The target was a cytosolic protein, possibly a single domain of it, and the starting binder was an antibody Fv. All structures and binding outcomes described here came from a predictive model, and none was measured.

Target sequence: MAKRINNQSIVGDILNQIIKTNKLESGLNQVSVIDAWKNLMGNGVNNYTRSVSLRNNILYVELTSSVLREELSYGKDKIIKMINEELGKEVVKDVVLR

Starting design: VH: EVQLVQSGAEVKKPGASVKVSCKASGYTFTHYTYHWVRQAPGQGLEWIGGINPLFDRTFYRRKFQGRVTMTADTSTSTVYMELSSLRSEDTAVYYCARASIFPATLDYWGQGTLVTVSS VL: DVQVTQSPSSLSASVGDRVTITCRSSESLLDELGKNFLSWYLHKPGKAPQLLIYEASNRASGVPDRFSGSGSGTDFTLTISSLQPEDFATYYCQQGDHLPLTFGQGTKVEIK

Predicted structure:
């Protein structure tokens, strides 16, 4: 009983540490991705970008123009590559344009 | 200072090709798309096509598809338009212009390149 | 393809006149944010076209305030409130909402 309670407490502490680390890293990646997007795209695109967010390694970009959404849809793979290169790690796995 | 500087006038025979250059300066080249617009004598402005150098993606008006090739060299901030199988109807002043990817407003234009096609 | 049609094809006017040019689009140019993707250009022989108005109503940098644009959706107007000698030129509207980009046929403004 006491030994199993201590083992569950140790597992609980390890799980909490993993969760805290993942939440902190996720928050830092969100800020870095937003900055990378701004630098990659320039003012013309950024003026028509309502929001940029990262969730589960998917970059969500909300755009105010159907023409811009269509043009960027042909460049998704390059957007992923260039953002990850600027970040120096594989943060973005896919891009959703909406 | 934003500038688009085009290559000089060309005289060509029917059936030949012409390649016009447009060198950009004064801004980040890949933040814009580049468009080619021509004006034949006595005619209005006609959009030929454009290129997005960030994605290396081209868009051609249907009537020029198969005869036009647009390329970009990011290391020299230069775009090119090559028009092949020239006809007398292709005699025009050819302009390059830049636009943001959106909206497609042509805010700065090159000085124009006269291409004359004659026998 | 989205067509834009200008009216009139030409006009004669005197210095000081108010000039109005219209442009009609075959499809709405209004986006989800209430912006209209119509531009106006001035073109003189031997010179590059010059952007006057973007997004239907915004003057480009360095364009005198006698030039104004209005309209929404499919119907647009360029107004020159008091024509000056340097304003005798051909004017083009252009839609930028869809590819191919398309221009109006032009309106030649000539001195009377």

Residues are numbered sequentially along each chain, not by an antibody scheme. In the starting pose, heavy-chain CDR-H2 lay against the target's Glu71 to Met82 stretch, and CDR-H1 met target Asn39, Met41 and Gly42. CDR-H3 covered a largely nonpolar patch around target Val45, Tyr48, Val67 and Leu68. The light chain reached target Tyr48 and Thr64.

## Round 1

The edits were heavy-chain Phe55Asp and Phe102Tyr. Phe55, in CDR-H2, had rested against target Leu72, Gly75, Lys78 and Ile79, and Phe102, in CDR-H3, against target Ser65, Val67 and Leu68. Predicted affinity fell sharply, and the starting design was retained. The model could not place the variant reliably. A charge beside leucine and isoleucine may have been costly, but so may the added hydroxyl.

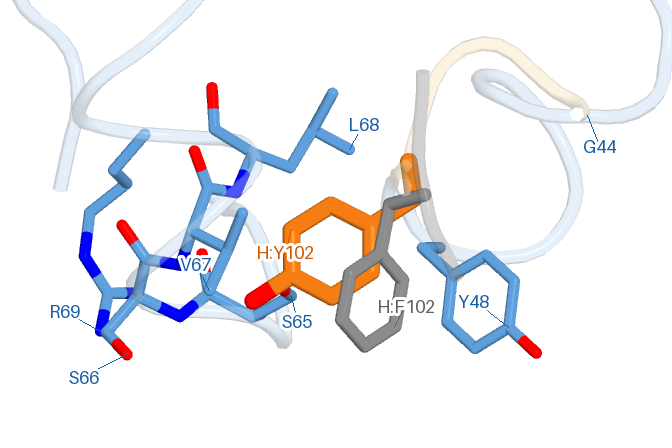
Heavy-chain Phe102Tyr is overlaid on the earlier pose near target Ser65, Val67 and Leu68, with the old side chain gray, the new one orange and target residues blue. Each close-up shows one of several predicted models, with close polar atoms joined by dashes; the discussion ignores those that don't recur across predictions.

## Round 2

Heavy-chain Phe55Val shrank the side chain facing target Leu72 and Ile79, while heavy-chain Ile101Val trimmed a CDR-H3 residue touching target Val45, Leu68 and Glu71. Predicted affinity was essentially unchanged, and neither edit was kept. The valines held the nonpolar contacts but let go of target Lys78 and Glu71. Heavy-chain Pro53 and Asp56 now reached that lysine, perhaps offsetting the losses.

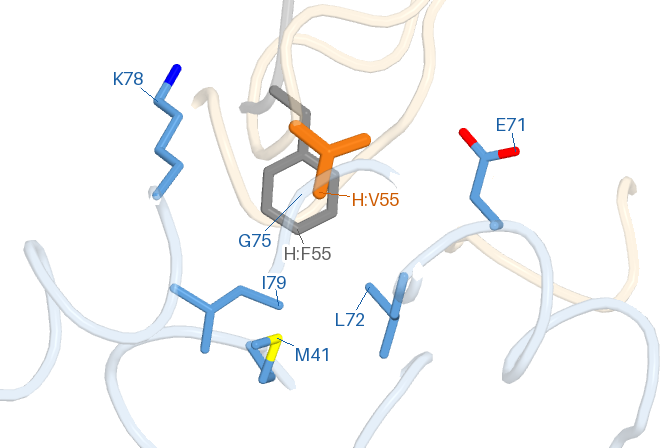
Heavy-chain Phe55Val is shown with target Leu72, Gly75, Lys78 and Ile79.

## Round 3

Heavy-chain Arg57His replaced a CDR-H2 arginine that formed a salt bridge with target Glu71 and leaned on target Tyr74. The variant was more likely to bind, by the model, and became the best design so far. His57 touched both residues and hydrogen-bonded to the glutamate, while heavy-chain His31 gained a hydrogen bond to the target's Leu40 backbone. A compact polar ring may fit here better than a long, flexible cation.

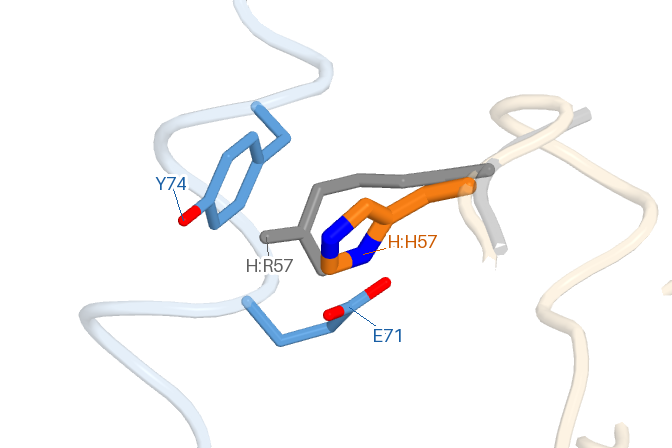
Heavy-chain Arg57His appears beside target Glu71 and Tyr74.

## Round 4

Heavy-chain His31Ile removed the CDR-H1 ring bonded to the backbone of target Asn39 and Leu40, and heavy-chain His57Arg restored arginine beside target Glu71. The model found binding far less likely, so both were dropped. No dependable pose emerged. Since the variant differed from the starting design only by Ile31, the loss of histidine's hydrogen bonding was a plausible cause.

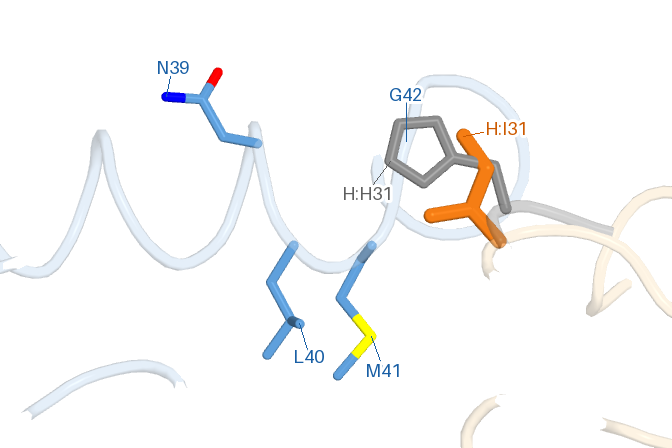
Heavy-chain His31Ile is overlaid on the earlier pose beside target Asn39 through Gly42.

## Round 5

Heavy-chain Phe55Val was paired with heavy-chain Ser100Glu. The phenylalanine had covered target Leu72, Gly75, Lys78 and Ile79, and the CDR-H3 serine had only grazed target Gly44. Predicted affinity increased, and both edits were carried forward. Glu100 hydrogen-bonded to the Gly44 backbone, and Val55 traded target Lys78 for Tyr74. That lysine formed a salt bridge with heavy-chain Asp56 and switched its backbone partner from heavy-chain Leu54 to Pro53. Either the new bond or the rearranged loop could have helped.

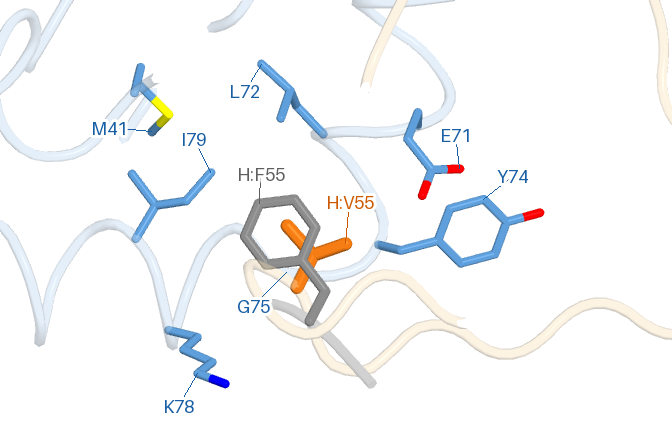
Heavy-chain Phe55Val is drawn among target Leu72, Tyr74, Gly75, Lys78 and Ile79.

## Round 6

The edits were heavy-chain His31Leu and Val55Phe. His31 had bonded to the target's Asn39 backbone, and Val55 had touched target Leu72, Tyr74, Gly75 and Ile79. Predicted affinity decreased, leaving the best design so far in place. Leu31 merely brushed target Leu40 through Gly42. Phe55 reached target Lys78, which lost its bonds to heavy-chain Pro53 and Asp56. Missing polar contacts at either site could explain the decline.

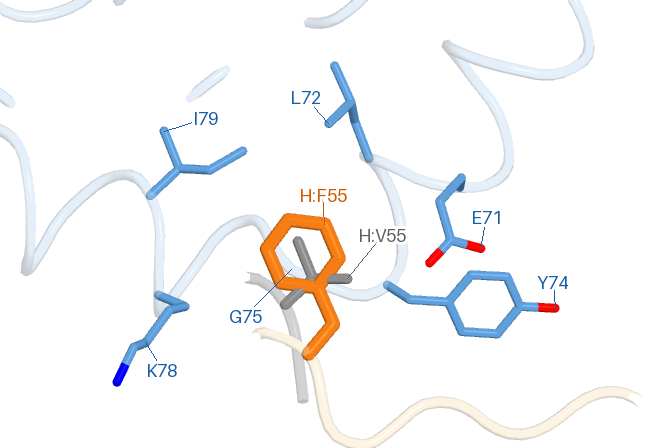
Heavy-chain Val55Phe is shown against target Glu71, Leu72, Gly75, Lys78 and Ile79.

## Round 7

Heavy-chain His57Pro and Glu100His replaced the hydrogen-bond partners of target Glu71 and Gly44, respectively. Binding became much less likely, by the model, and the pair was discarded. The pose was too uncertain to read contacts from. Proline cannot donate a hydrogen bond and may have distorted CDR-H2, though its effect could not be separated from the loss of the acid.

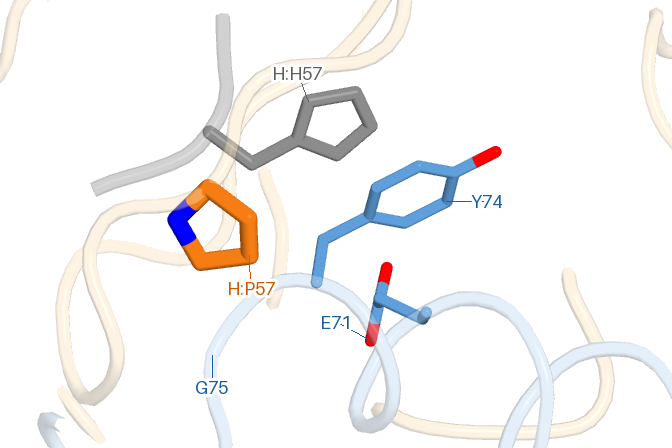
Heavy-chain His57Pro appears with target Glu71, Tyr74 and Gly75.

## Round 8

Heavy-chain His31Thr shortened the residue bonded to target Asn39, and heavy-chain Phe102Trp enlarged the ring among target Tyr48, Ser65, Val67 and Leu68. Predicted affinity went down, and neither edit was kept. Thr31 still touched target Met41 and Gly42 but made no hydrogen bond, while Trp102 lost target Ser65 and Leu68. Threonine may have been too short, tryptophan too bulky, or both.

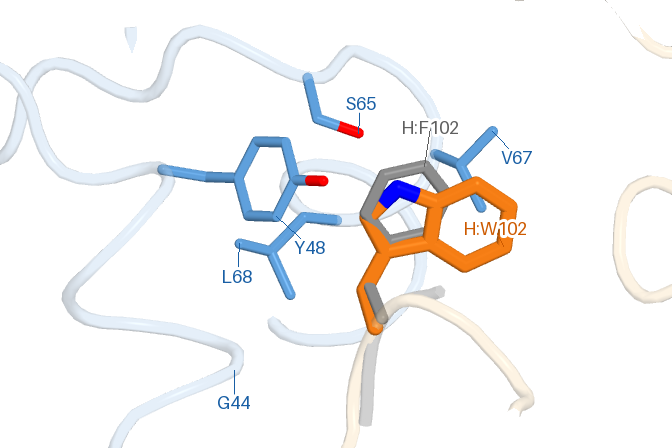
Heavy-chain Phe102Trp is drawn near target Tyr48, Ser65, Val67 and Leu68.

## Round 9

Heavy-chain Val55Phe changed the residue beside target Leu72 and Tyr74, and heavy-chain Glu100Arg reversed the charge bonded to the target's Gly44 backbone. A large drop in predicted affinity ruled the variant out. Arg100 touched the glycine without hydrogen bonding, and target Lys78 again lost its salt bridge to heavy-chain Asp56. Arginine's side chain cannot accept a bond from a backbone amide, which may have compounded that loss.

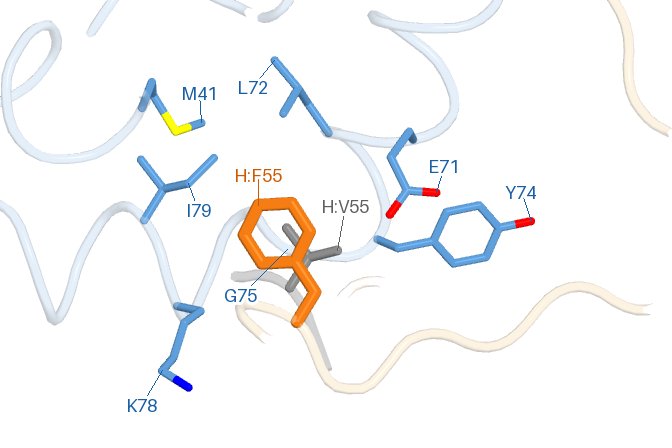
Heavy-chain Val55Phe is shown with target Leu72, Tyr74, Gly75, Lys78 and Ile79.

## Round 10

The lone edit, heavy-chain Asp56Met, replaced the CDR-H2 acid paired with target Lys78. The variant was less likely to bind, by the model, and was set aside. Methionine made only glancing contact with the lysine, suggesting that the salt bridge had been contributing.

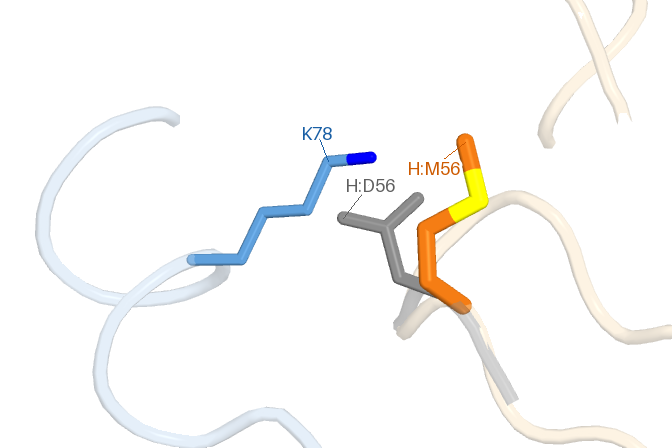
Heavy-chain Asp56Met appears next to target Lys78.

## Round 11

Heavy-chain Ala104Phe, in CDR-H3, came with light-chain His98Lys, in CDR-L3. Neither old residue had touched the target consistently. Predicted affinity rose, making this the best design so far. Phe104 lightly met target Val67, and Lys98 found no lasting partner on the target. Extra nonpolar cover may have helped, but the contacts explained little of the gain.

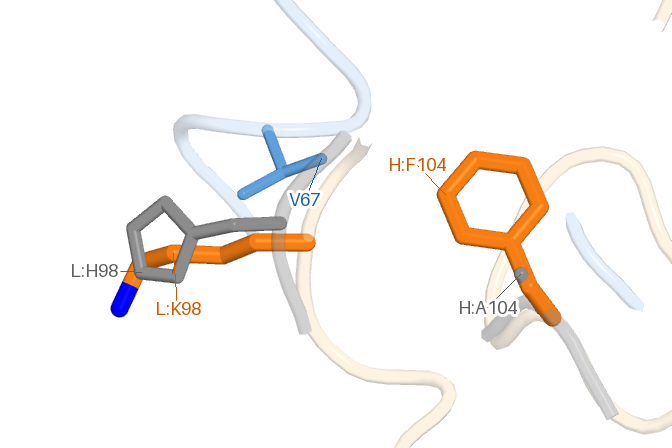
The close-up of heavy-chain Ala104Phe and light-chain His98Lys includes target Val67.

## Round 12

The edits were heavy-chain Pro53Glu and Pro103Met. The Pro53 backbone had bonded to target Lys78, and Pro103 had skimmed target Tyr48. Predicted affinity decreased steeply, so both prolines stayed. Glu53 kept the backbone bond and added a salt bridge to the lysine, while Met103 grazed target Gly44 and Tyr48. These contacts did not explain the loss; one or both prolines may have held their loops in shape.

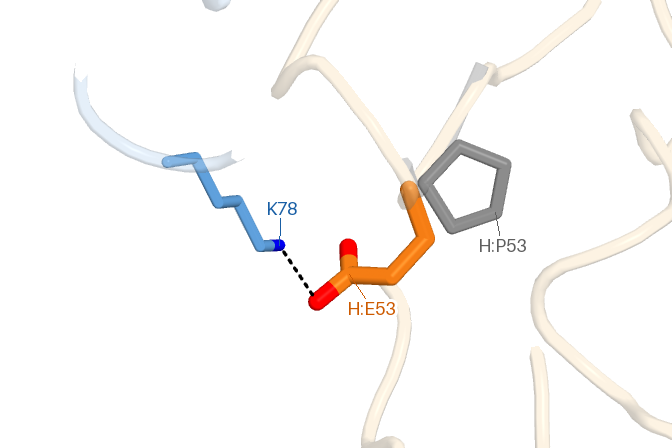
Heavy-chain Pro53Glu is drawn with target Lys78.

## Round 13

Heavy-chain Glu100Asp shortened the acid bonded to target Gly44, and light-chain Phe37Leu replaced a CDR-L1 ring that just reached target Tyr48. The model rated binding more likely, and both edits joined the best design so far. Asp100 touched the glycine without the hydrogen bond, so that bond was evidently dispensable. Leu37 remained in faint contact, while light-chain Asp31 now lay against target Tyr48 and hydrogen-bonded to it. The smaller leucine may have let CDR-L1 settle, although neither edit was tested alone.

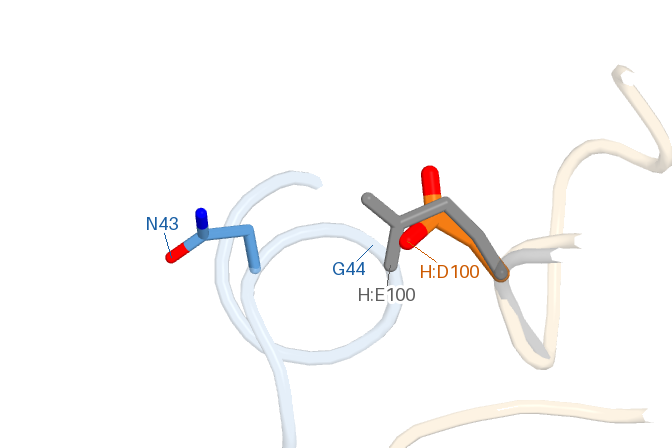
Heavy-chain Glu100Asp is shown beside target Asn43 and Gly44.

## Round 14

Heavy-chain Phe102Asn put a small amide where the ring had met target Tyr48, Ser65, Val67 and Leu68. Predicted affinity fell a long way, and phenylalanine was retained. Asn102 only hydrogen-bonded to target Ser65, and light-chain Asp31 lost its hold on target Tyr48. The new bond apparently could not replace the ring's nonpolar packing.

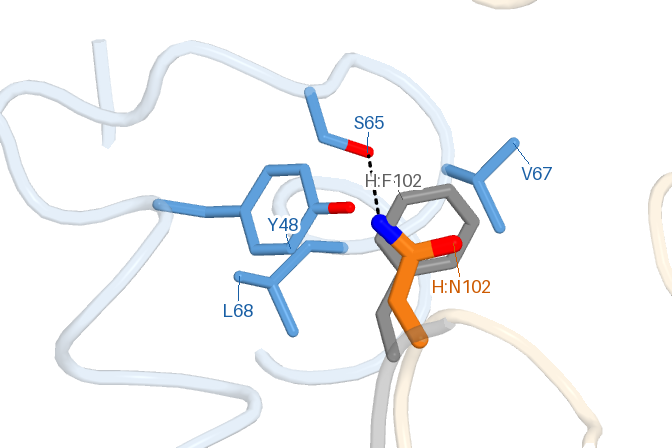
Heavy-chain Phe102Asn appears among target Tyr48, Ser65, Val67 and Leu68.

## Round 15

Heavy-chain His31Leu was combined with heavy-chain Ile101Val. The histidine had bonded to the backbone of target Asn39 and Leu40, and the isoleucine had touched target Val45. By the model, this variant was far less likely to bind, and it was not kept. Leu31 lay against target Met41 and Gly42 without hydrogen bonds, while Val101 touched target Val45 and Leu68. Valine had been tolerated in round 2, in a different setting, so losing histidine seemed the likelier cause.

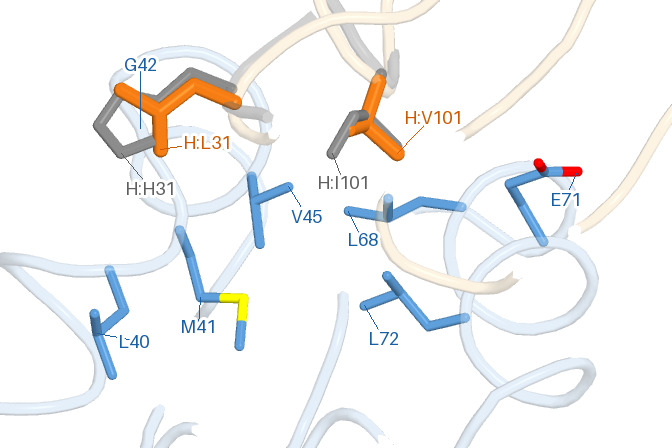
Heavy-chain His31Leu and Ile101Val are drawn with target Leu40, Met41, Gly42, Val45 and Leu68.

## The final design

The round 13 design was the best overall, with predicted affinity far above the start and a confidently modelled interface. It carried heavy-chain Phe55Val, Arg57His, Ser100Asp and Ala104Phe, plus light-chain Phe37Leu and His98Lys.

Final design: VH: EVQLVQSGAEVKKPGASVKVSCKASGYTFTHYTYHWVRQAPGQGLEWIGGINPLVDHTFYRRKFQGRVTMTADTSTSTVYMELSSLRSEDTAVYYCARADIFPFTLDYWGQGTLVTVSS VL: DVQVTQSPSSLSASVGDRVTITCRSSESLLDELGKNLLSWYLHKPGKAPQLLIYEASNRASGVPDRFSGSGSGTDFTLTISSLQPEDFATYYCQQGDKLPLTFGQGTKVEIK

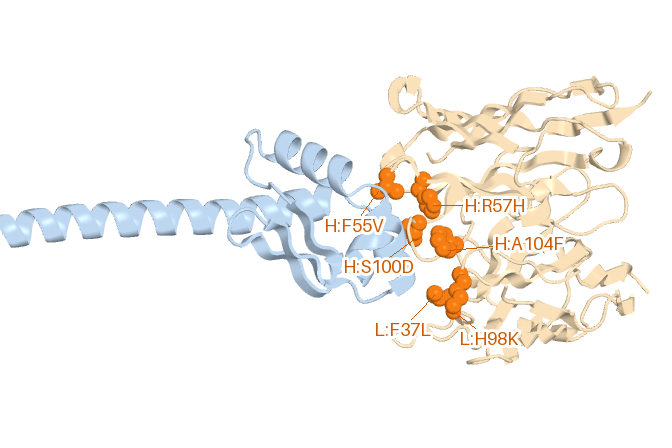
The whole final complex shows the target in pale blue and the binder in pale orange, with side chains that differ from the start as orange spheres.

## What the predictions favored

The clearest preferences came from single edits: heavy-chain Phe102 on the target's Tyr48, Val67 and Leu68 patch, heavy-chain His57 at target Glu71, and heavy-chain Asp56 opposite target Lys78. Heavy-chain His31, bonded to the target backbone at Asn39 and Leu40, also appeared important, since every variant lacking it lost predicted affinity.

With less certainty, paired edits favored a compact valine at heavy-chain position 55, an acid at heavy-chain position 100 near target Gly44, heavy-chain Phe104 by target Val67, and light-chain Asp31 within reach of target Tyr48. The predictions argued against a small polar residue at heavy-chain position 102, an aliphatic one at 31 and loss of the acid at 56. More tentatively, they disfavored heavy-chain Asp55, Pro57, Arg100 or His100, rings larger than phenylalanine at heavy-chain position 102, and replacing heavy-chain Pro53 and Pro103 together.